The starting design was a 113-residue nanobody set against a putative acetyltransferase from Bacillaceae.

Target sequence: MIKKIIEPSQIELDQIMNIWYQANCDAHDFINKRYWAERIEQVRELIPTATLYVFIKANEIVAFIGLAEHFIAGLFVKQQYRGQGIGQQLLQQAMRDQNSLELAVYCDNKQAVTFYQKNNFAIVEEKLDPAVEAMEYRMEWKR

Starting binder: QVQLQESGGGLVQAGGSLRLSCAASGNTRWIYYMGWYRQAPGKEREFVAAIWRNGNAGLADSVKGRFTISRDNAKNTVYLQMNSLKPEDTAVYYCASNLGSYWGQGTQVTVSS

Here is the predicted structure of the unmutated complex.
């Protein structure tokens, strides 16, 4: 069940931040986990300022997508719930109200790159992220 | 490459106002949000405010109601309007893009009583 959150409670934000941290660590073994750990407080302040859709199972947030208009700030699914179409449903929610979407993804996150390409996103640019010395793709979808 | 340049710092009396600017140049289409951080002597750098490209913004609890953040997309510039300044707002203020991929050099704000 997908739910839009306007102002997450502290409990909801704790669940979202746990998913954010674990999913980024899981997806980015080429980046030191300390990079993500050091940014938890910053991201915790930014997430309530984004448009949030969460996926709820058994009264628990198991996935979310964060949006700033047409920018996808993040799309994350809890490990034990991956492979069940939840990420697809959240992406479709973002596509419903937009004529275009864009995002950045690390090139070595092969699973995410493949997921977005299957959803008609195209790679339009790549750049080195100097903070982690890893290449990123900028990807776009247009209706 | 993205470069960030802060301006607008200075000395002001308590209760006064200052406006900081952060101009971004280079490959700015990679900037999805910009933020302000501050660091007082002997303290850790702390979040102040951030603004997404679409204008949605967040502020730390310590500055809500006193500070506003805005942007001019044509100039790739973000502004921090600081009103009702207190001595505890004294710090070096840094502009940063995204999750800290790029940082400015910092600008000093000093609030005297």
């Amino acid at each position: 069940m997908i739910k839009k959150i306007i102002e997450p409670s502290q409990i909801e934000l704790d669940q979202i931040m746990n998913i954010w941290y674990q999913a980024n660590c899981d997806a980015h073994d080429f980046i030191n986990k300390r990079y993500w750990a050091e940014r938890i407080e910053q991201v915790r302040e930014l997430i309530p300022t984004a448009t949030l859709y969460v996926f709820i199972k058994a009264n628990e947030i198991v996935a979310f997508i964060g949006l700033a208009e047409h920018f996808i700030a993040g799309l994350f699914v809890k490990q034990q719930y991956r492979g069940q179409g939840i990420g697809q449903q959240l992406l479709q929610q973002a596509m419903r109200d937009q004529n275009s979407l864009e995002l950045a993804v690390y090139c070595d996150n092969k699973q995410a790159v493949t997921f977005y390409q299957k959803n008609n996103f195209a790679i339009v640019e790549e750049k080195l992220d100097p903070a982690v010395e890893a290449m990123e793709y900028r990807m776009e979808w247009k209706r | 490459q993205v470069q960030l340049q802060e301006s607008g710092g200075g000395l002001v009396q308590a209760g006064g106002s200052l406006r900081l600017s952060c101009a971004a140049s280079g490959n700015t289409r990679w900037i999805y949000y910009m933020g302000w951080y501050r660091q007082a002597p002997g303290k850790e750098r702390e979040f102040v405010a951030a603004i997404w490209r679409n204008g949605n913004a967040g502020l730390a609890d310590s500055v809500k109601g006193r500070f506003t953040i805005s942007r001019d997309n044509a100039k790739n510039t973000v502004y921090l309007q600081m009103n009702s300044l207190k001595p505890e707002d004294t710090a070096v203020y840094y502009c940063a893009s995204n999750l800290g991929s790029y940082w400015g050099q910092g600008t000093q704000v000093t609030v005297s009583s």

Structures and outcomes here were all computed, so experiments might tell a different story. Numbering runs sequentially along each chain, not by an antibody scheme.

In the binder's CDR1, W30 lay across target strand residues E125 to K127 and E136 to R138, while Y32 met F71 and A104. CDR2's W52 sat against the target's T49, A50, A68, F71 and A73. Framework residues Y37 and F47 leaned on a target helix at Q42 and E45, and CDR3 reached the target's R39, D129 and P130.

Each step edited the running best, and only gains were carried forward. Edited positions belong to the binder, and the residues they touch to the target.

Step 1 changed N to K at position 56, L to M at position 99 and Y to H at position 102. N56 had hydrogen-bonded to T49's backbone, L99 had met R39 and Q42, and Y102 had touched P130. The modelled interface improved, making this the running best. M99 kept its backbone bond to R39 and now nestled against it, K56 and H102 stayed with T49 and P130, and binder K64 gained a salt bridge to E45. Flexible methionine or the new charge pair may have helped.

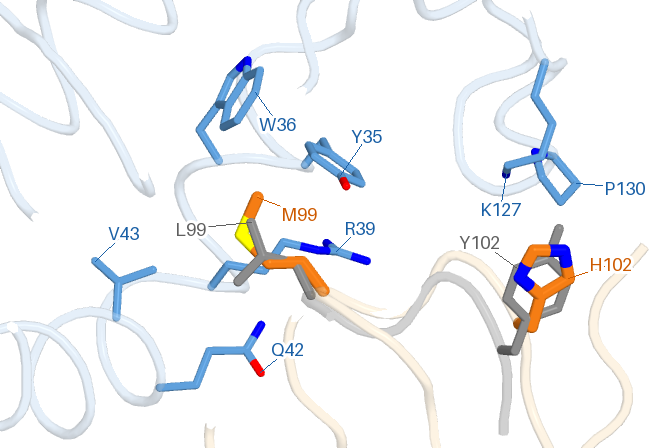
Edits L to M at position 99 and Y to H at position 102, old side chains gray and new orange, with target R39, Q42 and P130 in blue. Throughout, dashed lines are the polar contacts of just the one model drawn; the text follows the consensus of the predictions, so the two can differ.

Step 2 changed A to W at position 57 and L to G at position 59, CDR2 sites that had grazed T49 and E45. A predicted gain followed, and both edits joined the running best. The new residues still only grazed those partners, so the contacts left the gain unexplained.

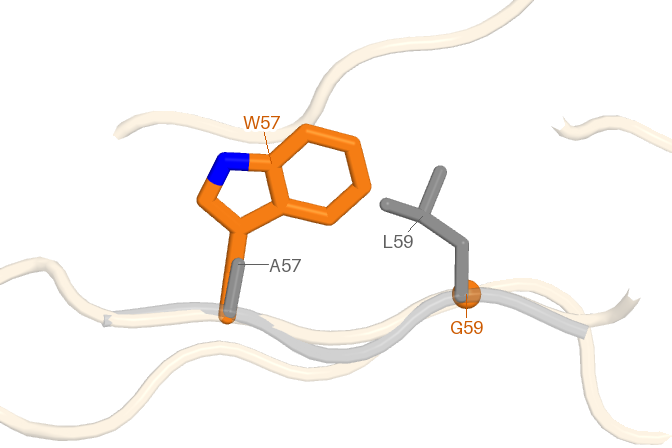
Edits A to W at position 57 and L to G at position 59, with no target residue close enough to draw.

Step 3 changed N to L at position 27, G to A at position 59 and G to Y at position 100. N27 had hydrogen-bonded to E125, while the glycines had brushed E45 and A131. The modelled interface deteriorated. L27 met K127 and Y100 met R39, perhaps too little to repay the lost hydrogen bond.

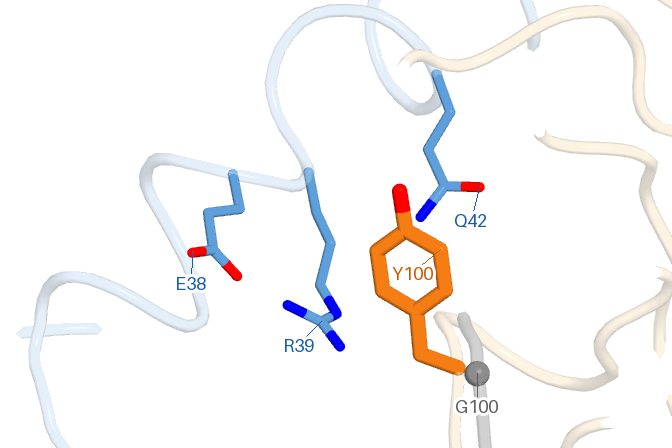
G to Y at position 100, near target R39.

Step 4 changed Y to M at position 32, G to S at position 58 and G to T at position 100. Y32 had rested on F71 and A104, and both glycines had made only glancing contact. The predicted loss was large. S58 and T100 hydrogen-bonded to E45 and R39, but M32 traded A104 for A73 and binder W52 left F71. Aromatic packing may have mattered more than added bonds.

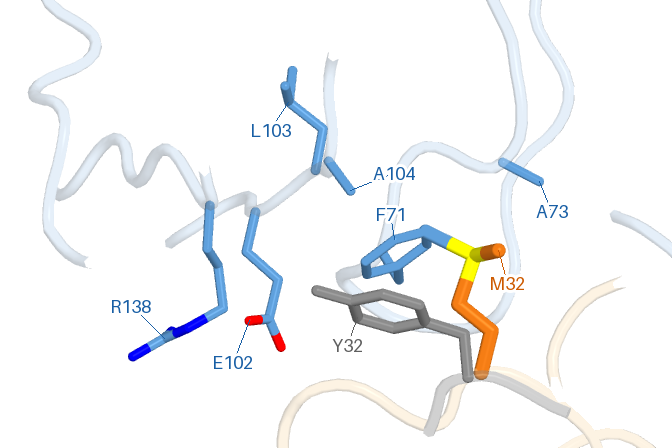
Y to M at position 32, near target F71 and A104.

Step 5 changed W to S at position 30, which had spanned the strands, and G to Y at position 59, which had skimmed E45. This variant was predicted to bind far more weakly. No reliable pose emerged, plausibly because serine could not replace tryptophan's broad face.

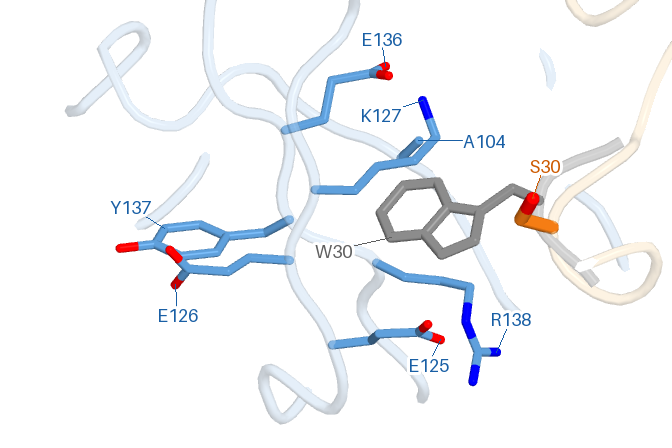
W to S at position 30, overlaid on the earlier pose near target E125 and R138.

Step 6 changed Y to W at position 32, W to M at position 52 and K to R at position 56. Both aromatics had touched F71, W52 had hydrogen-bonded to T49, and K56 had grazed it. The modelled interface deteriorated sharply. R56 bonded to P48's backbone, but W32 lost A104, and M52 lost L46, F71, A73 and the hydrogen bond. Methionine probably underfilled this hydrophobic patch.

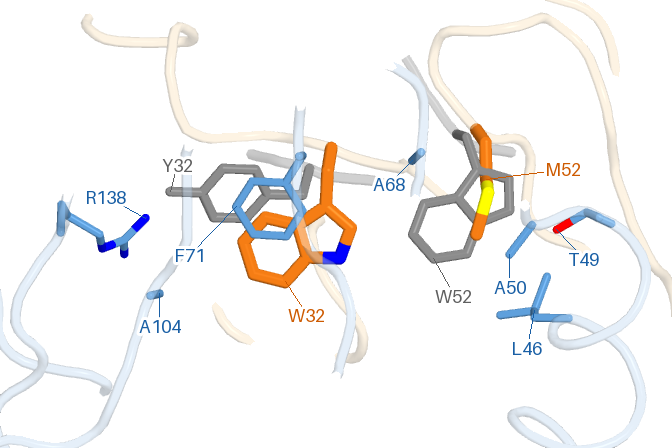
W to M at position 52 and Y to W at position 32, near target T49 and F71.

Step 7 changed Y to R at position 32, against F71 and A104, and N to L at position 54, against E69. A large predicted loss resulted. L54 kept E69, while R32 paired with E102 and binder R53 lost that salt bridge. R32 also approached target R138, which may have repelled it.

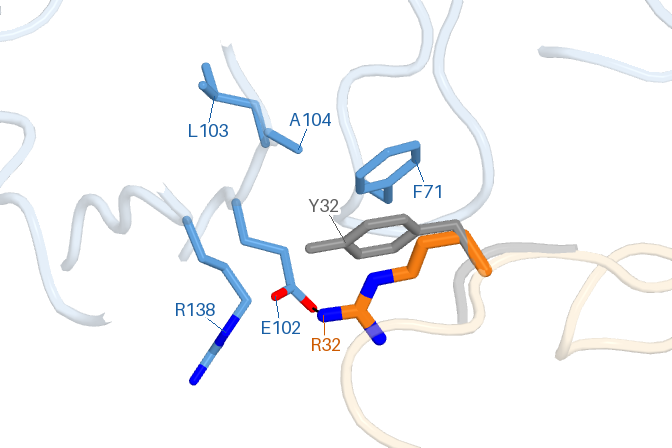
Y to R at position 32, near target E102 and R138.

Step 8 changed Y to H at position 32, N to K at position 54 and G to M at position 100, previously beside F71 and A104, E69, and A131 respectively. Predicted binding weakened. K54 kept E69 and M100 reached R39, but H32 lost A104, perhaps because its ring was smaller.

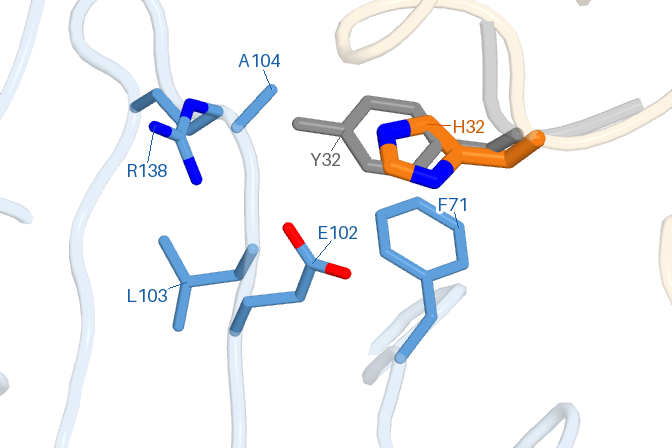
Y to H at position 32, near target F71 and A104.

Step 9 changed R to E at position 53, M to Y at position 99 and H to D at position 102. R53 had salt-bridged to E102, and the others had touched R39 and P130. The result was a predicted loss. Y99 added V43, but D102 scarcely reached P130, and E53 faced E102, probably turning attraction into repulsion.

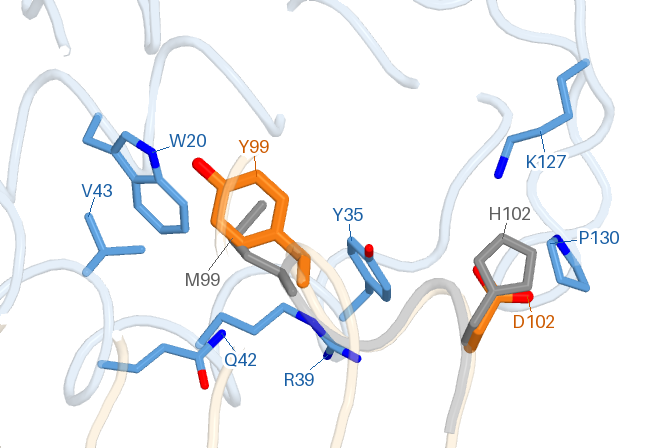
M to Y at position 99 and H to D at position 102, near target R39 and P130.

Step 10 changed N to I at position 27, R to Y at position 53 and S to L at position 101, the polar partners of E125, E102 and D129. Predicted binding fell steeply. The binder could not be confidently placed, possibly because three target acids had lost favorable interactions together.

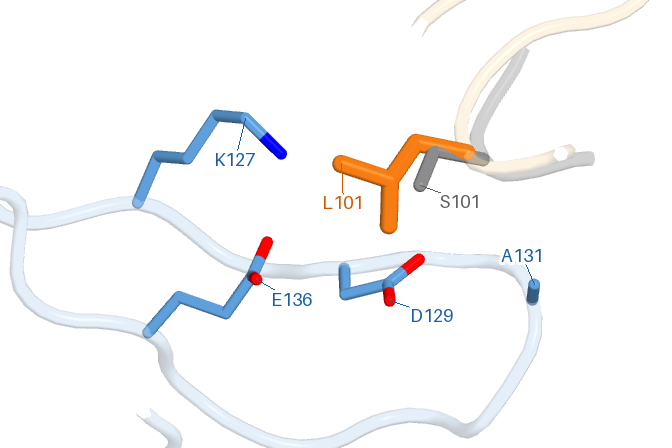
S to L at position 101, overlaid on the earlier pose near target D129.

Step 11 changed Y to P at position 32, A to L at position 50 and G to R at position 100. Y32 had covered F71 and A104, A50 had met L46, and G100 had brushed A131. The modelled interface deteriorated greatly. L50 and R100 added no partners, P32 kept only F71, and binder W52 left F71, suggesting a disturbed aromatic cluster.

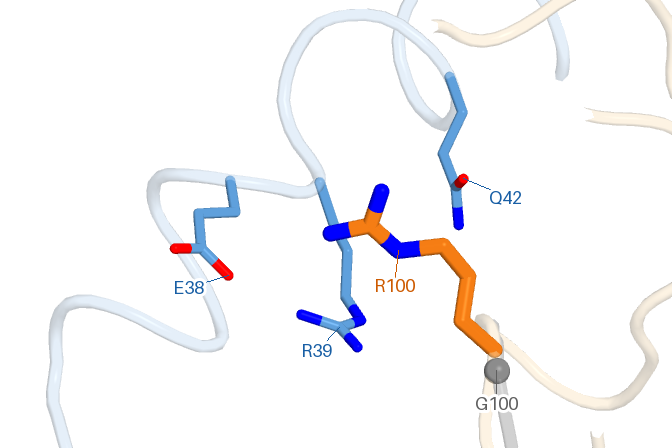
G to R at position 100, near target E38 and R39.

Step 12 changed W to E at position 30, W to H at position 57 and S to F at position 101. W30 had covered the strands, W57 had grazed T49, and S101 had bonded to D129. The predicted loss was severe, with no dependable pose. Glutamate beside target E125 and E136 may have been repelled.

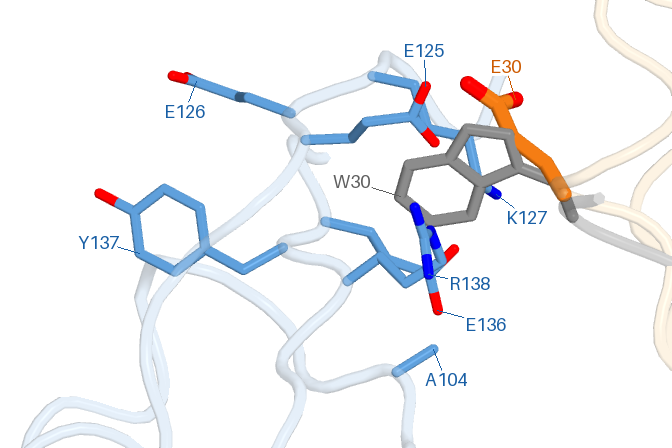
W to E at position 30, near target E125 and E136.

Step 13 changed Y to H at position 33 and A to H at position 50, both against L46, and M to P at position 99, against R39. Much weaker binding was predicted, and the pose was uncertain. Polar histidines may have suited leucine poorly, or proline may have distorted CDR3.

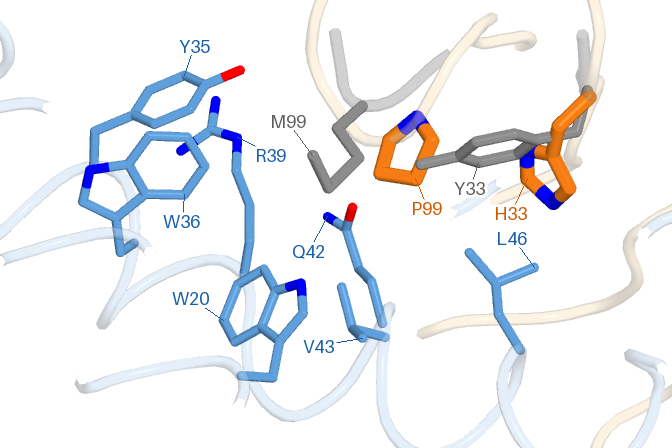
M to P at position 99 and Y to H at position 33, near target R39 and L46.

Step 14 changed W to S at position 30 and S to D at position 101, which had hydrogen-bonded to E125 and D129. The modelled interface deteriorated. Of the strand contacts, S30 retained only K127. D101 formed a salt bridge with that lysine, perhaps cushioning the loss.

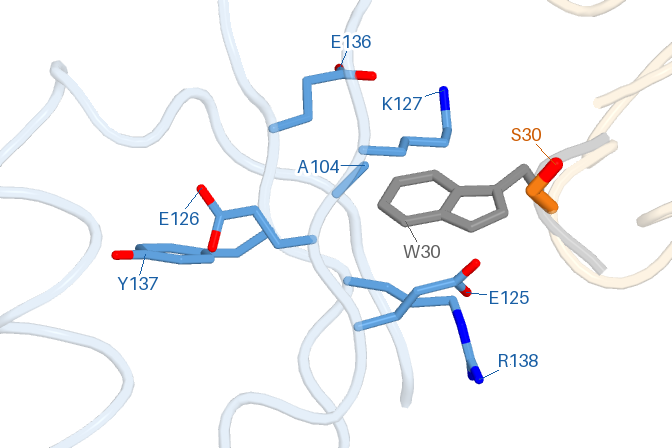
W to S at position 30, near target E125 and K127.

Step 15 changed W to Q at position 30, on the strands, plus W to N at position 57 and G to N at position 100, which had skimmed T49 and A131. A large predicted loss followed. N100 reached R39 and Q30 preserved the E125 hydrogen bond, but the strand packing vanished, suggesting that bond alone was insufficient.

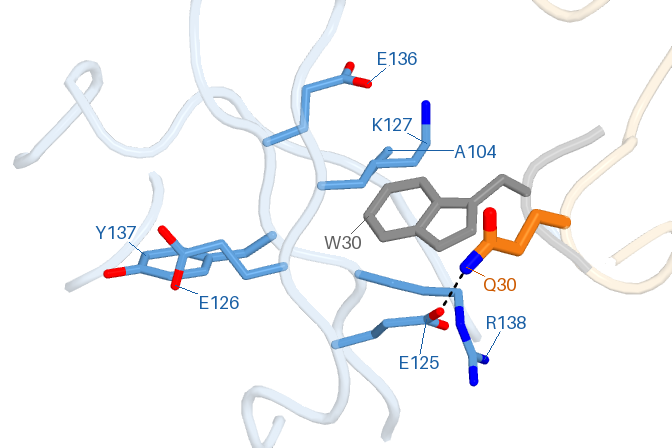
W to Q at position 30, near target E125 and Y137.

Step 16 changed R to K at position 29, which had touched R138 and salt-bridged to E140, and S to G at position 101, which had bonded to D129. The variant was predicted to bind more weakly. G101 lost its bond, and K29 stayed beside positive R138 without the E140 bridge, probably leaving repulsion uncompensated.

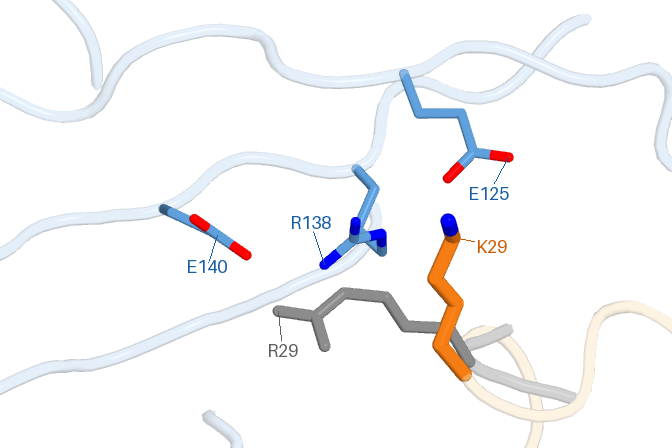
R to K at position 29, near target E125, R138 and E140.

Step 17 changed R to K at position 29, E140's partner, and G to R at position 58, which had brushed E45, L46 and T49. The modelled interface deteriorated markedly. K29 again lost E140, and although R58 salt-bridged to E45, binder W52 lost L46. The added bulk may have crowded the target helix.

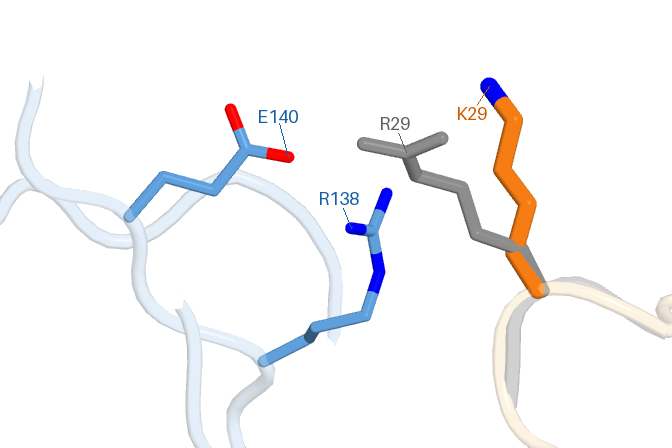
R to K at position 29, near target R138 and E140.

Step 18 changed Y to R at position 32, against F71 and A104, and S to T at position 101, bonded to D129. This brought a predicted loss. R32 kept only F71, and T101 touched D129 and P130 without hydrogen bonding. Either lost interaction could have been responsible.

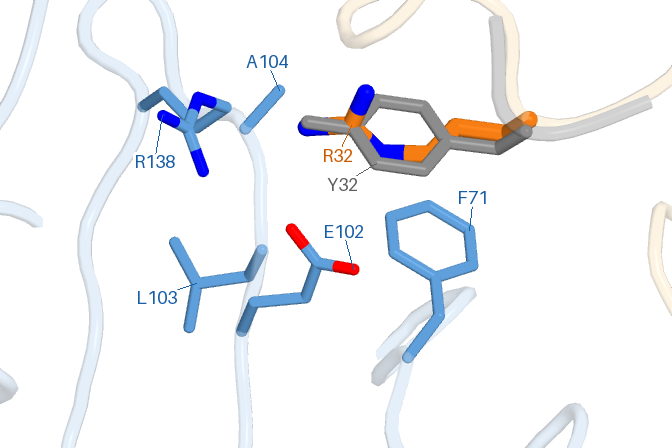
Y to R at position 32, near target F71 and A104.

The overall best came from step 2 and carried binder residues K56, W57, G59, M99 and H102.

Final binder: QVQLQESGGGLVQAGGSLRLSCAASGNTRWIYYMGWYRQAPGKEREFVAAIWRNGKWGGADSVKGRFTISRDNAKNTVYLQMNSLKPEDTAVYYCASNMGSHWGQGTQVTVSS

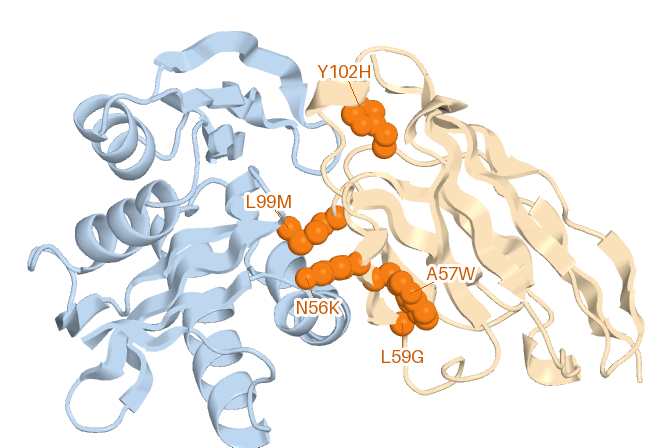
The final complex, target pale blue and binder pale orange, with side chains changed from the start as orange spheres.

Because edits came in groups, lessons about single positions remained inferences. The predictions favored an aromatic core on the binder: tryptophan at 30 across the target's strands, with tyrosine at 32 and tryptophan at 52 around target F71. Around that core they favored arginines at binder positions 29 and 53 for target E140 and E102, small hydrogen-bonding residues at 27 and 101 for E125 and D129, and methionine at 99 against R39. They disfavored shrinking the aromatics, enlarging the binder's glycines at 58 and 100, placing acids beside target acids, and gaining polar contacts at the expense of core packing.